# Substitutions in a minibinder against a DUF7848 domain-containing protein

The target is a DUF7848 domain-containing protein from Streptomycetaceae.

Target sequence: MLQLGIDAPRPAGVRKLFRFLSWTVSVDRDREQVHLFLCEGEEEDGAKCGADSGEHSDFESTRGWTFEHIRERQDHRSFAHMSYTAWHMVPEREPE

Starting minibinder sequence: QSKEEGMRQIPRLALRFFAALVSGKKTVEEVEAETDRFLAQQESKEVVASGTIMFNAMLRMYRLREAQ

Predicted complex (target, then binder):
């Protein structure tokens, strides 16, 4: 069983009640998200454009860069979005 | 403070370098040199360990992408 390290002496009923935790995986709000959009367009010679939005924590402002880029390079219409989001497991709790 | 900033920079650098690899702005060798330099500047062992794991995962994802 998962809870064997604290068994001396143990009332079976109490240990039965502590044998399980329910878990939820949630976004870790203590860690900043990071977003980046990358142009996947090519120049006339086949070289990659390689322009990007820079790293930002706010998705919408990062995505906004694509509209600025298309104004400058109307033939560069393909983009990739990359992001980092940290998650953590939390035990389910009844707060109040 | 410098531990917190180092931890904050790890995912930012990983995305920046991945984008540079995909776009051809940098080679794997250049990215490896830059990530090694970043880690060498860190005083916190936690930042070095976390950065090593993150940058290796980034390079593995890039290599998988290239194989497709």
């Amino acid at each position: 069983m998962l809870q064997l390290g604290i068994d001396a002496p143990r009332p079976a009923g109490v240990r039965k009640l502590f044998r399980f935790l329910s878990w939820t995986v949630s976004v870790d709000r203590d860690r900043e998200q990071v977003h980046l959009f990358l142009c996947e367009g090519e120049e006339e010679d086949g070289a990659k454009c390689g322009a990007d939005s820079g790293e930002h924590s706010d998705f919408e402002s990062t995505r906004g860069w694509t509209f600025e880029h298309i104004r400058e390079r109307q033939d560069h219409r393909s983009f990739a979005h990359m992001s980092y989001t940290a998650w953590h497991m939390v035990p389910e709790r009844e707060p109040e | 403070q410098s531990k917190e900033e180092g931890m904050r920079q790890i995912p930012r650098l990983a995305l920046r370098f991945f984008a540079a690899l995909v776009s051809g702005k940098k080679t794997v060798e250049e990215v490896e040199a830059e990530t090694d330099r970043f880690l060498a500047q860190q005083e916190s062992k936690e930042v070095v360990a976390s950065g090593t794991i993150m940058f290796n995962a980034m390079l593995r994802m890039y290599r998988l992408r290239e194989a497709q």

All structures and binding outcomes here are computed predictions, not experimental measurements.

## 1. M54->L

M54->L, in helix 3 of the binder, is predicted to strengthen binding. Methionine rests against target Y84, a strand residue, and leucine keeps that contact. Since the partner is the same, the contacts alone do not explain the gain, though a less flexible hydrophobic side chain may settle against the ring at lower cost. This mutant becomes the parent sequence.

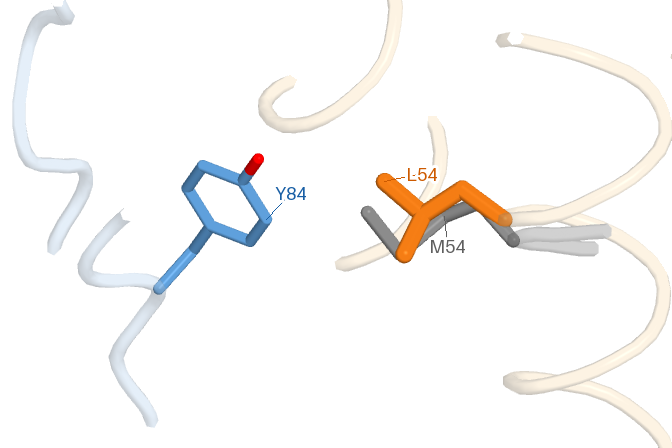
M54->L beside target Y84, with the old side chain in gray, the new one in orange and the target in blue. Each close-up shows one of several predicted models, with close polar atoms joined by dashes; some don't hold up in repeat predictions, and the text doesn't count them.

## 2. R16->N, V22->A, L54->Y and R65->K

With R16->N and V22->A in helix 1 and L54->Y and R65->K in helix 3, predicted binding is greatly reduced. In the parent sequence, R16 forms a salt bridge with target E55, V22 and L54 lie against target L38 and Y84 respectively, and R65 grazes target E40. The mutant cannot be placed reliably on the target. Losing a charge pair while resizing hydrophobic side chains could account for this, but no single substitution can be blamed. None is kept.

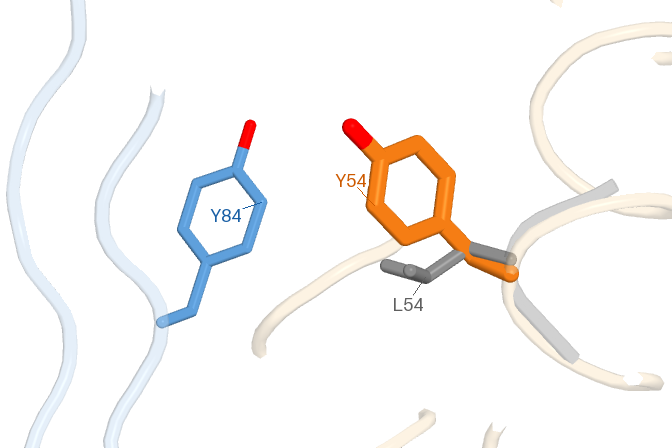
L54->Y and target Y84.

## 3. R12->A

The helix 1 substitution R12->A is predicted to weaken binding. Binder R12 makes a salt bridge with target E32, lies along target V34 and E55, and donates a hydrogen bond to the backbone of that E55. Alanine has neither the charge nor the reach for these interactions, which probably explains why the mutant's position is uncertain. R12 stays.

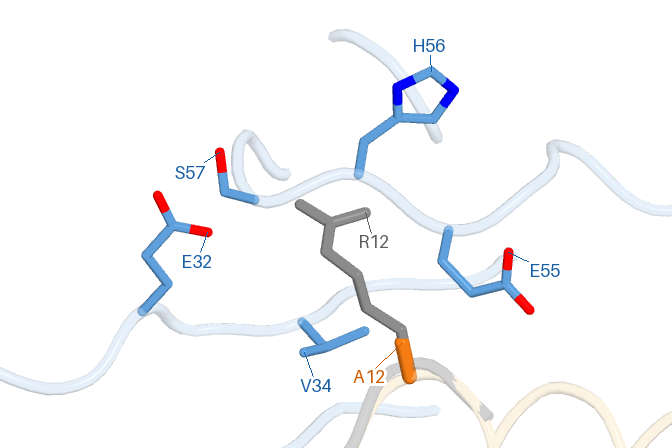
R12->A with target E32, V34, E55, H56 and S57.

## 4. R12->L, K25->L, L54->T and R65->M

Combining R12->L, K25->L, L54->T and R65->M sharply reduces predicted binding, and the parent sequence stands. Before the change, binder K25, in the loop after helix 1, leans on target G50. No dependable arrangement emerges afterward. Leucine cannot replace the salt bridge from binder R12 to target E32, and threonine offers target Y84 less hydrophobic surface. The binder also sheds positive charge opposite an acidic site. Any of these could contribute.

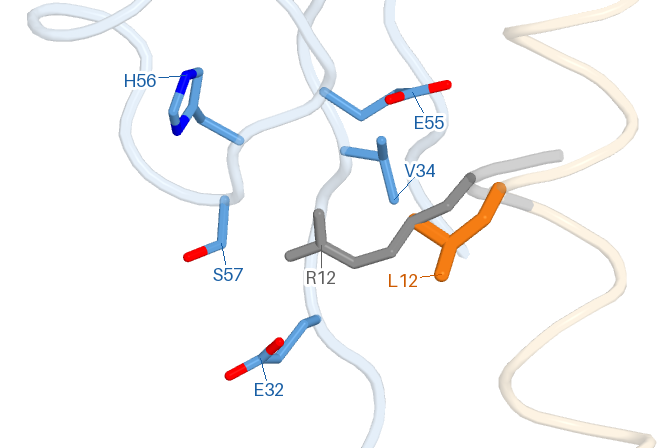
R12->L among target E32, V34, E55, H56 and S57.

## 5. V22->E

Predicted binding is reduced by V22->E, near the end of helix 1. Valine makes a hydrophobic contact with target L38, on a strand, whereas the glutamate mutant has no well-defined placement. A carboxylate is costly to draw out of water, and a neighboring leucine probably offers it little in return. The substitution is dropped.

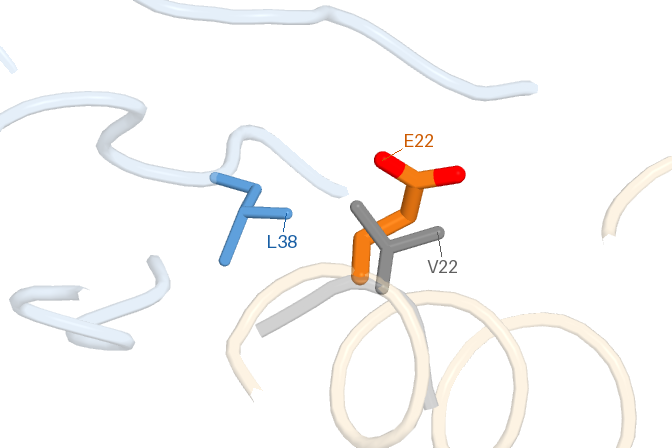
V22->E next to target L38.

## 6. V22->W

At the same position, V22->W improves predicted binding. Tryptophan preserves valine's contact with target L38 and adds a hydrogen bond to target E40. Its indole combines a broad nonpolar face with an NH donor, which plausibly suits a spot where a leucine lies near a carboxylate. W22 joins L54 in the parent sequence.

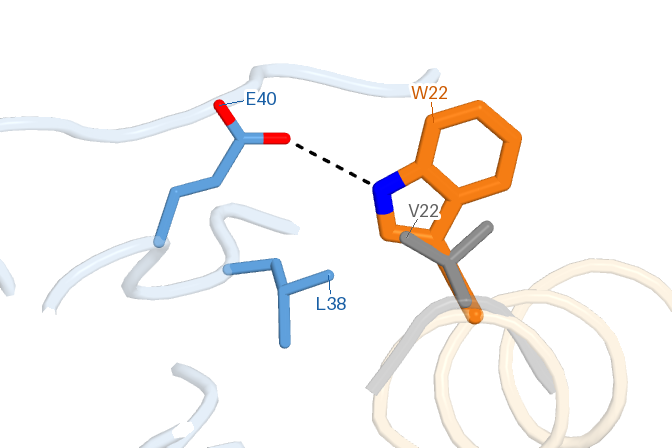
V22->W with target L38 and E40.

## 7. M7->Q

M7->Q, early in helix 1, leaves predicted binding essentially unchanged. Methionine only brushes target R31, a loop residue, and glutamine finds no lasting partner. The position appears to sit at the rim of the interface, where a polar replacement costs little. The parent sequence keeps M7.

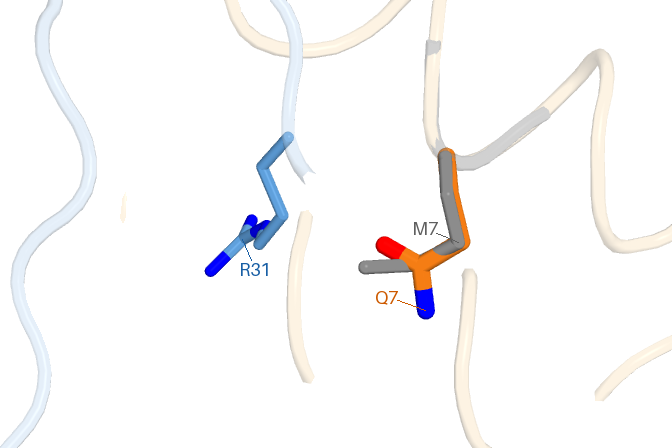
M7->Q near target R31.

## 8. P11->D, L15->I, A19->T and W22->K

Together, P11->D, L15->I, A19->T and W22->K are predicted to weaken binding severely. These positions line one face of helix 1. In the parent sequence, P11 meets target V34 and Y84, L15 nestles among target V34, H35, L36, M82 and S83, A19 touches target L36 and L38, and W22 reaches target L38 and E40.

The mutant's own contacts cannot be assigned with confidence. It puts charges against largely nonpolar strands and adds beta-branched residues, which are bulky close to the helix backbone. Either could be harmful, and their effects cannot be separated here. The whole set is discarded.

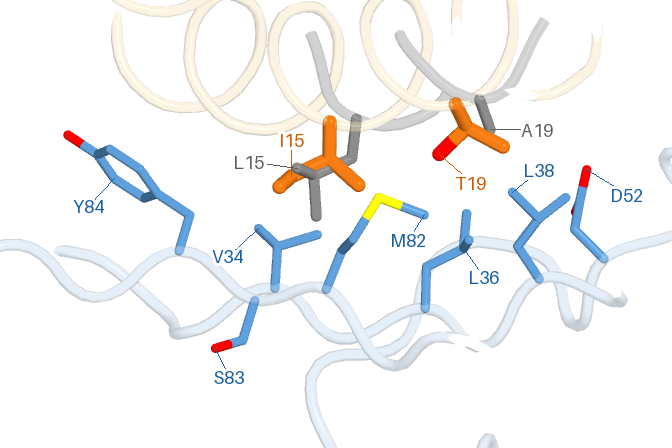
L15->I and A19->T with target V34, L36, L38, D52, M82, S83 and Y84.

## 9. A19->K

A19->K causes a large drop in predicted binding. The methyl group of binder A19 fits against target L36 and L38, and with lysine there the binder has no convincing placement. The helix probably passes too close to these leucines to accommodate a long, charged side chain. Alanine is retained.

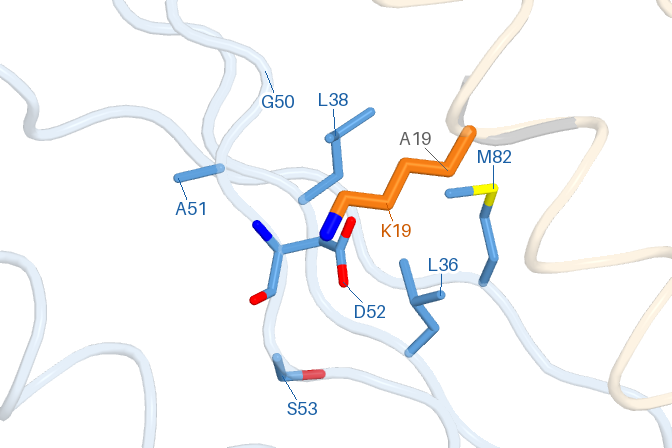
A19->K laid onto the parent sequence's pose, with target L36, L38, G50, A51, D52, S53 and M82.

## 10. P11->V

For P11->V, predicted binding is much reduced. The proline ring in helix 1 sits against target V34 and Y84, while the valine mutant's position is unresolved. Valine is also nonpolar, so hydrophobicity alone seems insufficient. The compact ring, or its influence on the shape of the helix, may be what matters. P11 remains in the parent sequence.

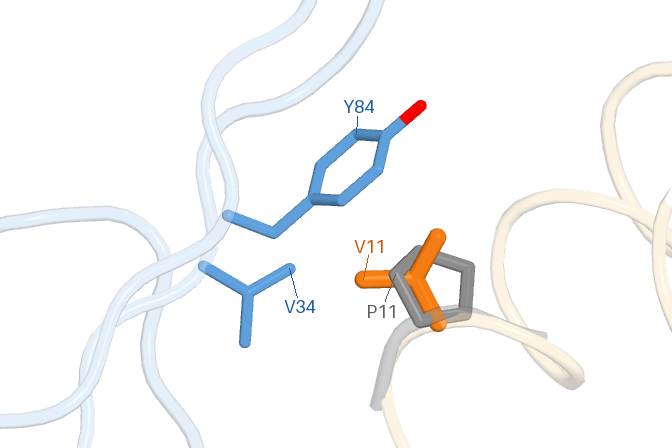
P11->V with target V34 and Y84.

## 11. M7->W, R8->Y, L15->V and A19->Q

The helix 1 mutant carrying M7->W, R8->Y, L15->V and A19->Q is predicted to bind far more weakly and is set aside. In the parent sequence, M7 and R8 only skim target R31 and E32 respectively, whereas L15 and A19 press into the strand surface around target V34, L36, L38 and M82. The mutant yields no trustworthy contacts. Shortening residue 15 and making residue 19 larger and polar are plausible causes, though neither is isolated.

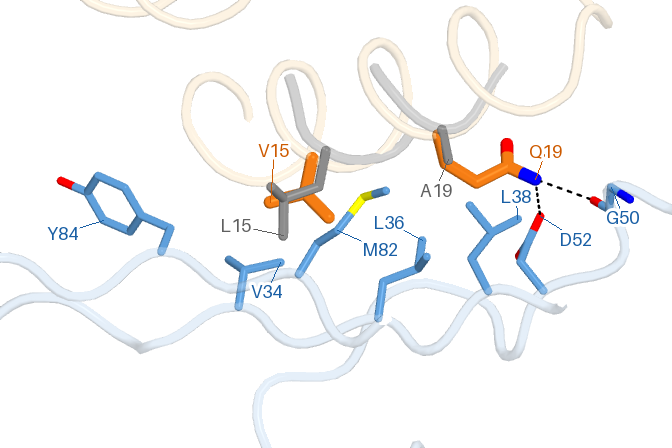
L15->V and A19->Q with target V34, L36, L38, G50, D52, M82 and Y84.

## 12. G24->D

G24->D, in the loop after helix 1, is predicted to strengthen binding. Glycine has no persistent contact with the target, and aspartate comes just within reach of target K48. Meanwhile, binder K25 loses a hydrogen bond to the backbone of target G50. Attraction between the new carboxylate and the target lysine may outweigh that loss, although so light a contact makes the explanation tentative. D24 is carried forward.

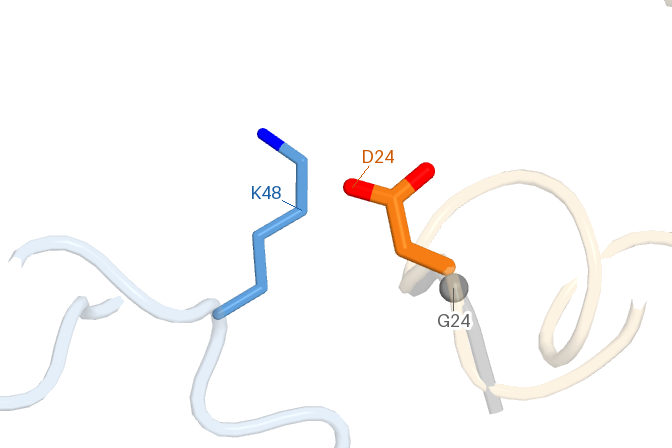
G24->D beside target K48.

## 13. F18->A, K45->E, I53->E and R65->Y

Predicted binding is improved when F18->A in helix 1 accompanies K45->E, I53->E and R65->Y in helix 3. Binder F18 lies against target M82, which the smaller alanine only grazes. Binder W22 now contacts target M82, giving up target L38 and its hydrogen bond to target E40. Binder A19 also loses touch with target L38.

In helix 3, positions 45 and 53 have no stable target partner before or after, and Y65 gains a faint contact with target K48. Removing the phenyl ring may make room for the tryptophan, but the gain can only be credited to the group. All four substitutions enter the parent sequence.

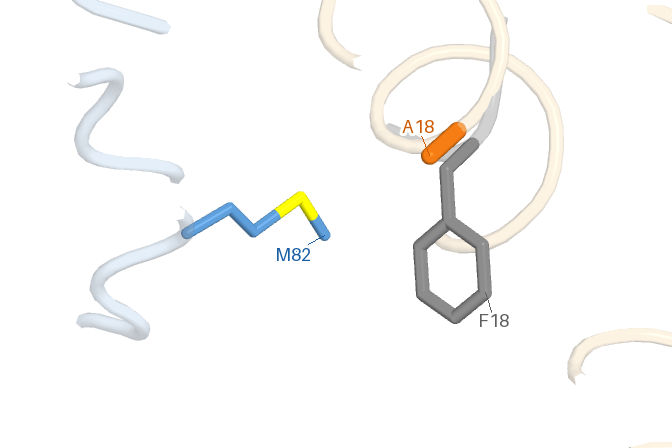
F18->A and target M82.

## 14. A19->T

On its own, A19->T is predicted to weaken binding greatly. Alanine touches target L36, while threonine reaches target L36, L38 and D52, so lost contacts at this position do not explain the result. The added bulk may instead crowd the interface, and threonine also favors a helix less than alanine does. A need for a small residue would fit the lysine and glutamine mutants too. A19 stays.

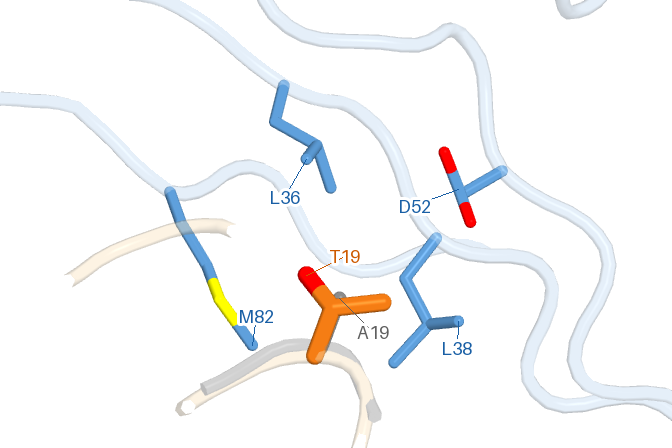
A19->T with target L36, L38, D52 and M82.

## 15. W22->V

Restoring the starting residue with W22->V leaves predicted binding about the same. Tryptophan rests on target M82, valine rests on target L38, and both allow a backbone hydrogen bond with target K48. Tryptophan's earlier advantage may have depended on its hydrogen bond to target E40, which the current parent sequence already lacks. The value of a substitution can thus shift as its surroundings change. W22 is kept.

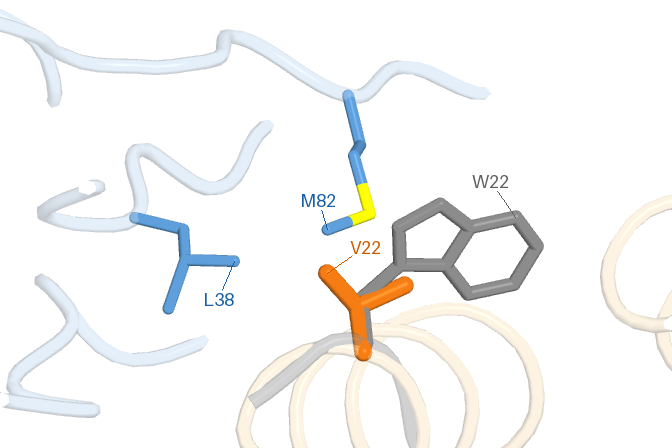
W22->V with target L38 and M82.

## 16. L15->K

With L15->K, predicted binding falls steeply. Binder L15 occupies the middle of the interface, against target V34, H35, M82 and S83, and the lysine mutant finds no clear position on the target. Burying a charge in place of that hydrophobic packing is the likely penalty. The parent sequence keeps leucine.

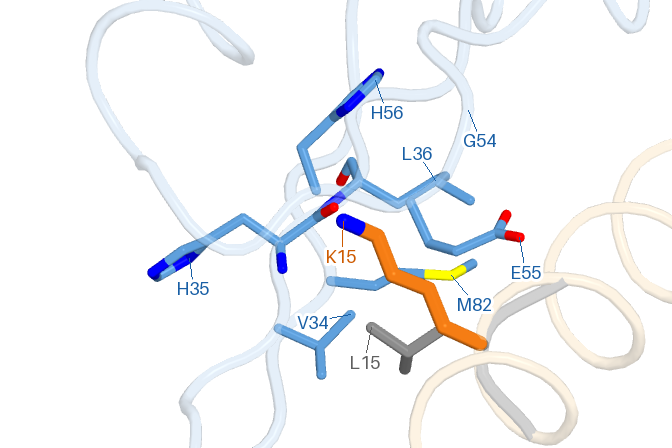
L15->K laid onto the parent sequence's pose, with target V34, H35, L36, G54, E55, H56 and M82.

## The final design and what the target favors

The best design is mutant 13, which carries F18->A, V22->W, G24->D, K45->E, I53->E, M54->L and R65->Y. Its predicted binding is far stronger than that of the starting design, and its interface is modelled with confidence.

Final sequence: QSKEEGMRQIPRLALRFAAALWSDKKTVEEVEAETDRFLAQQESEEVVASGTELFNAMLRMYRLYEAQ

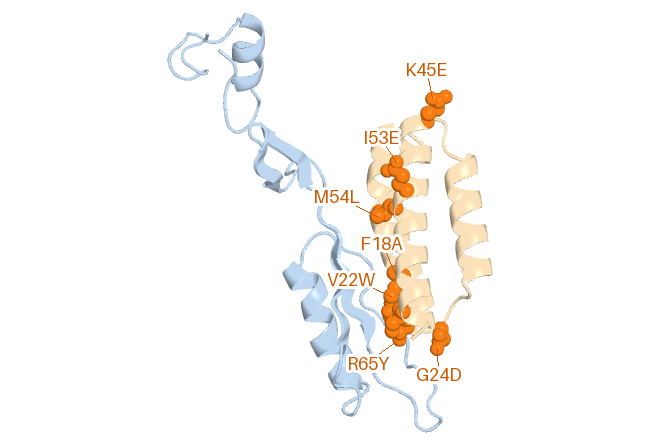
The final complex, with the target in pale blue, the binder in pale orange and the side chains that differ from the start as orange spheres.

The predictions favor a binder whose helix 1 lays a closely fitted, nonpolar face across the target's strands. That face has proline at 11 against target V34 and Y84, leucine at 15 against target V34, H35, M82 and S83, and a small alanine at 19 against target L36. Binder position 22 is more tolerant of size, accepting tryptophan or valine in the final background. From helix 3, leucine at 54 is preferred to methionine against target Y84.

Around this core, the favored design pairs opposite charges with the target's loops. Binder R8 and R12 form salt bridges with target E32, and binder R16 with target E55. Binder D24, at first only a light contact, forms a salt bridge with target K48 in the final model. Of these binder residues, only R12 and D24 are supported by single substitutions.

The predictions disfavor lysine at binder positions 15 and 19, glutamate at 22, and trimming R12 to alanine. Even modest changes of shape in the core, such as P11->V and A19->T, carry a large predicted cost, so a side chain that touches more of the target is not necessarily a better fit.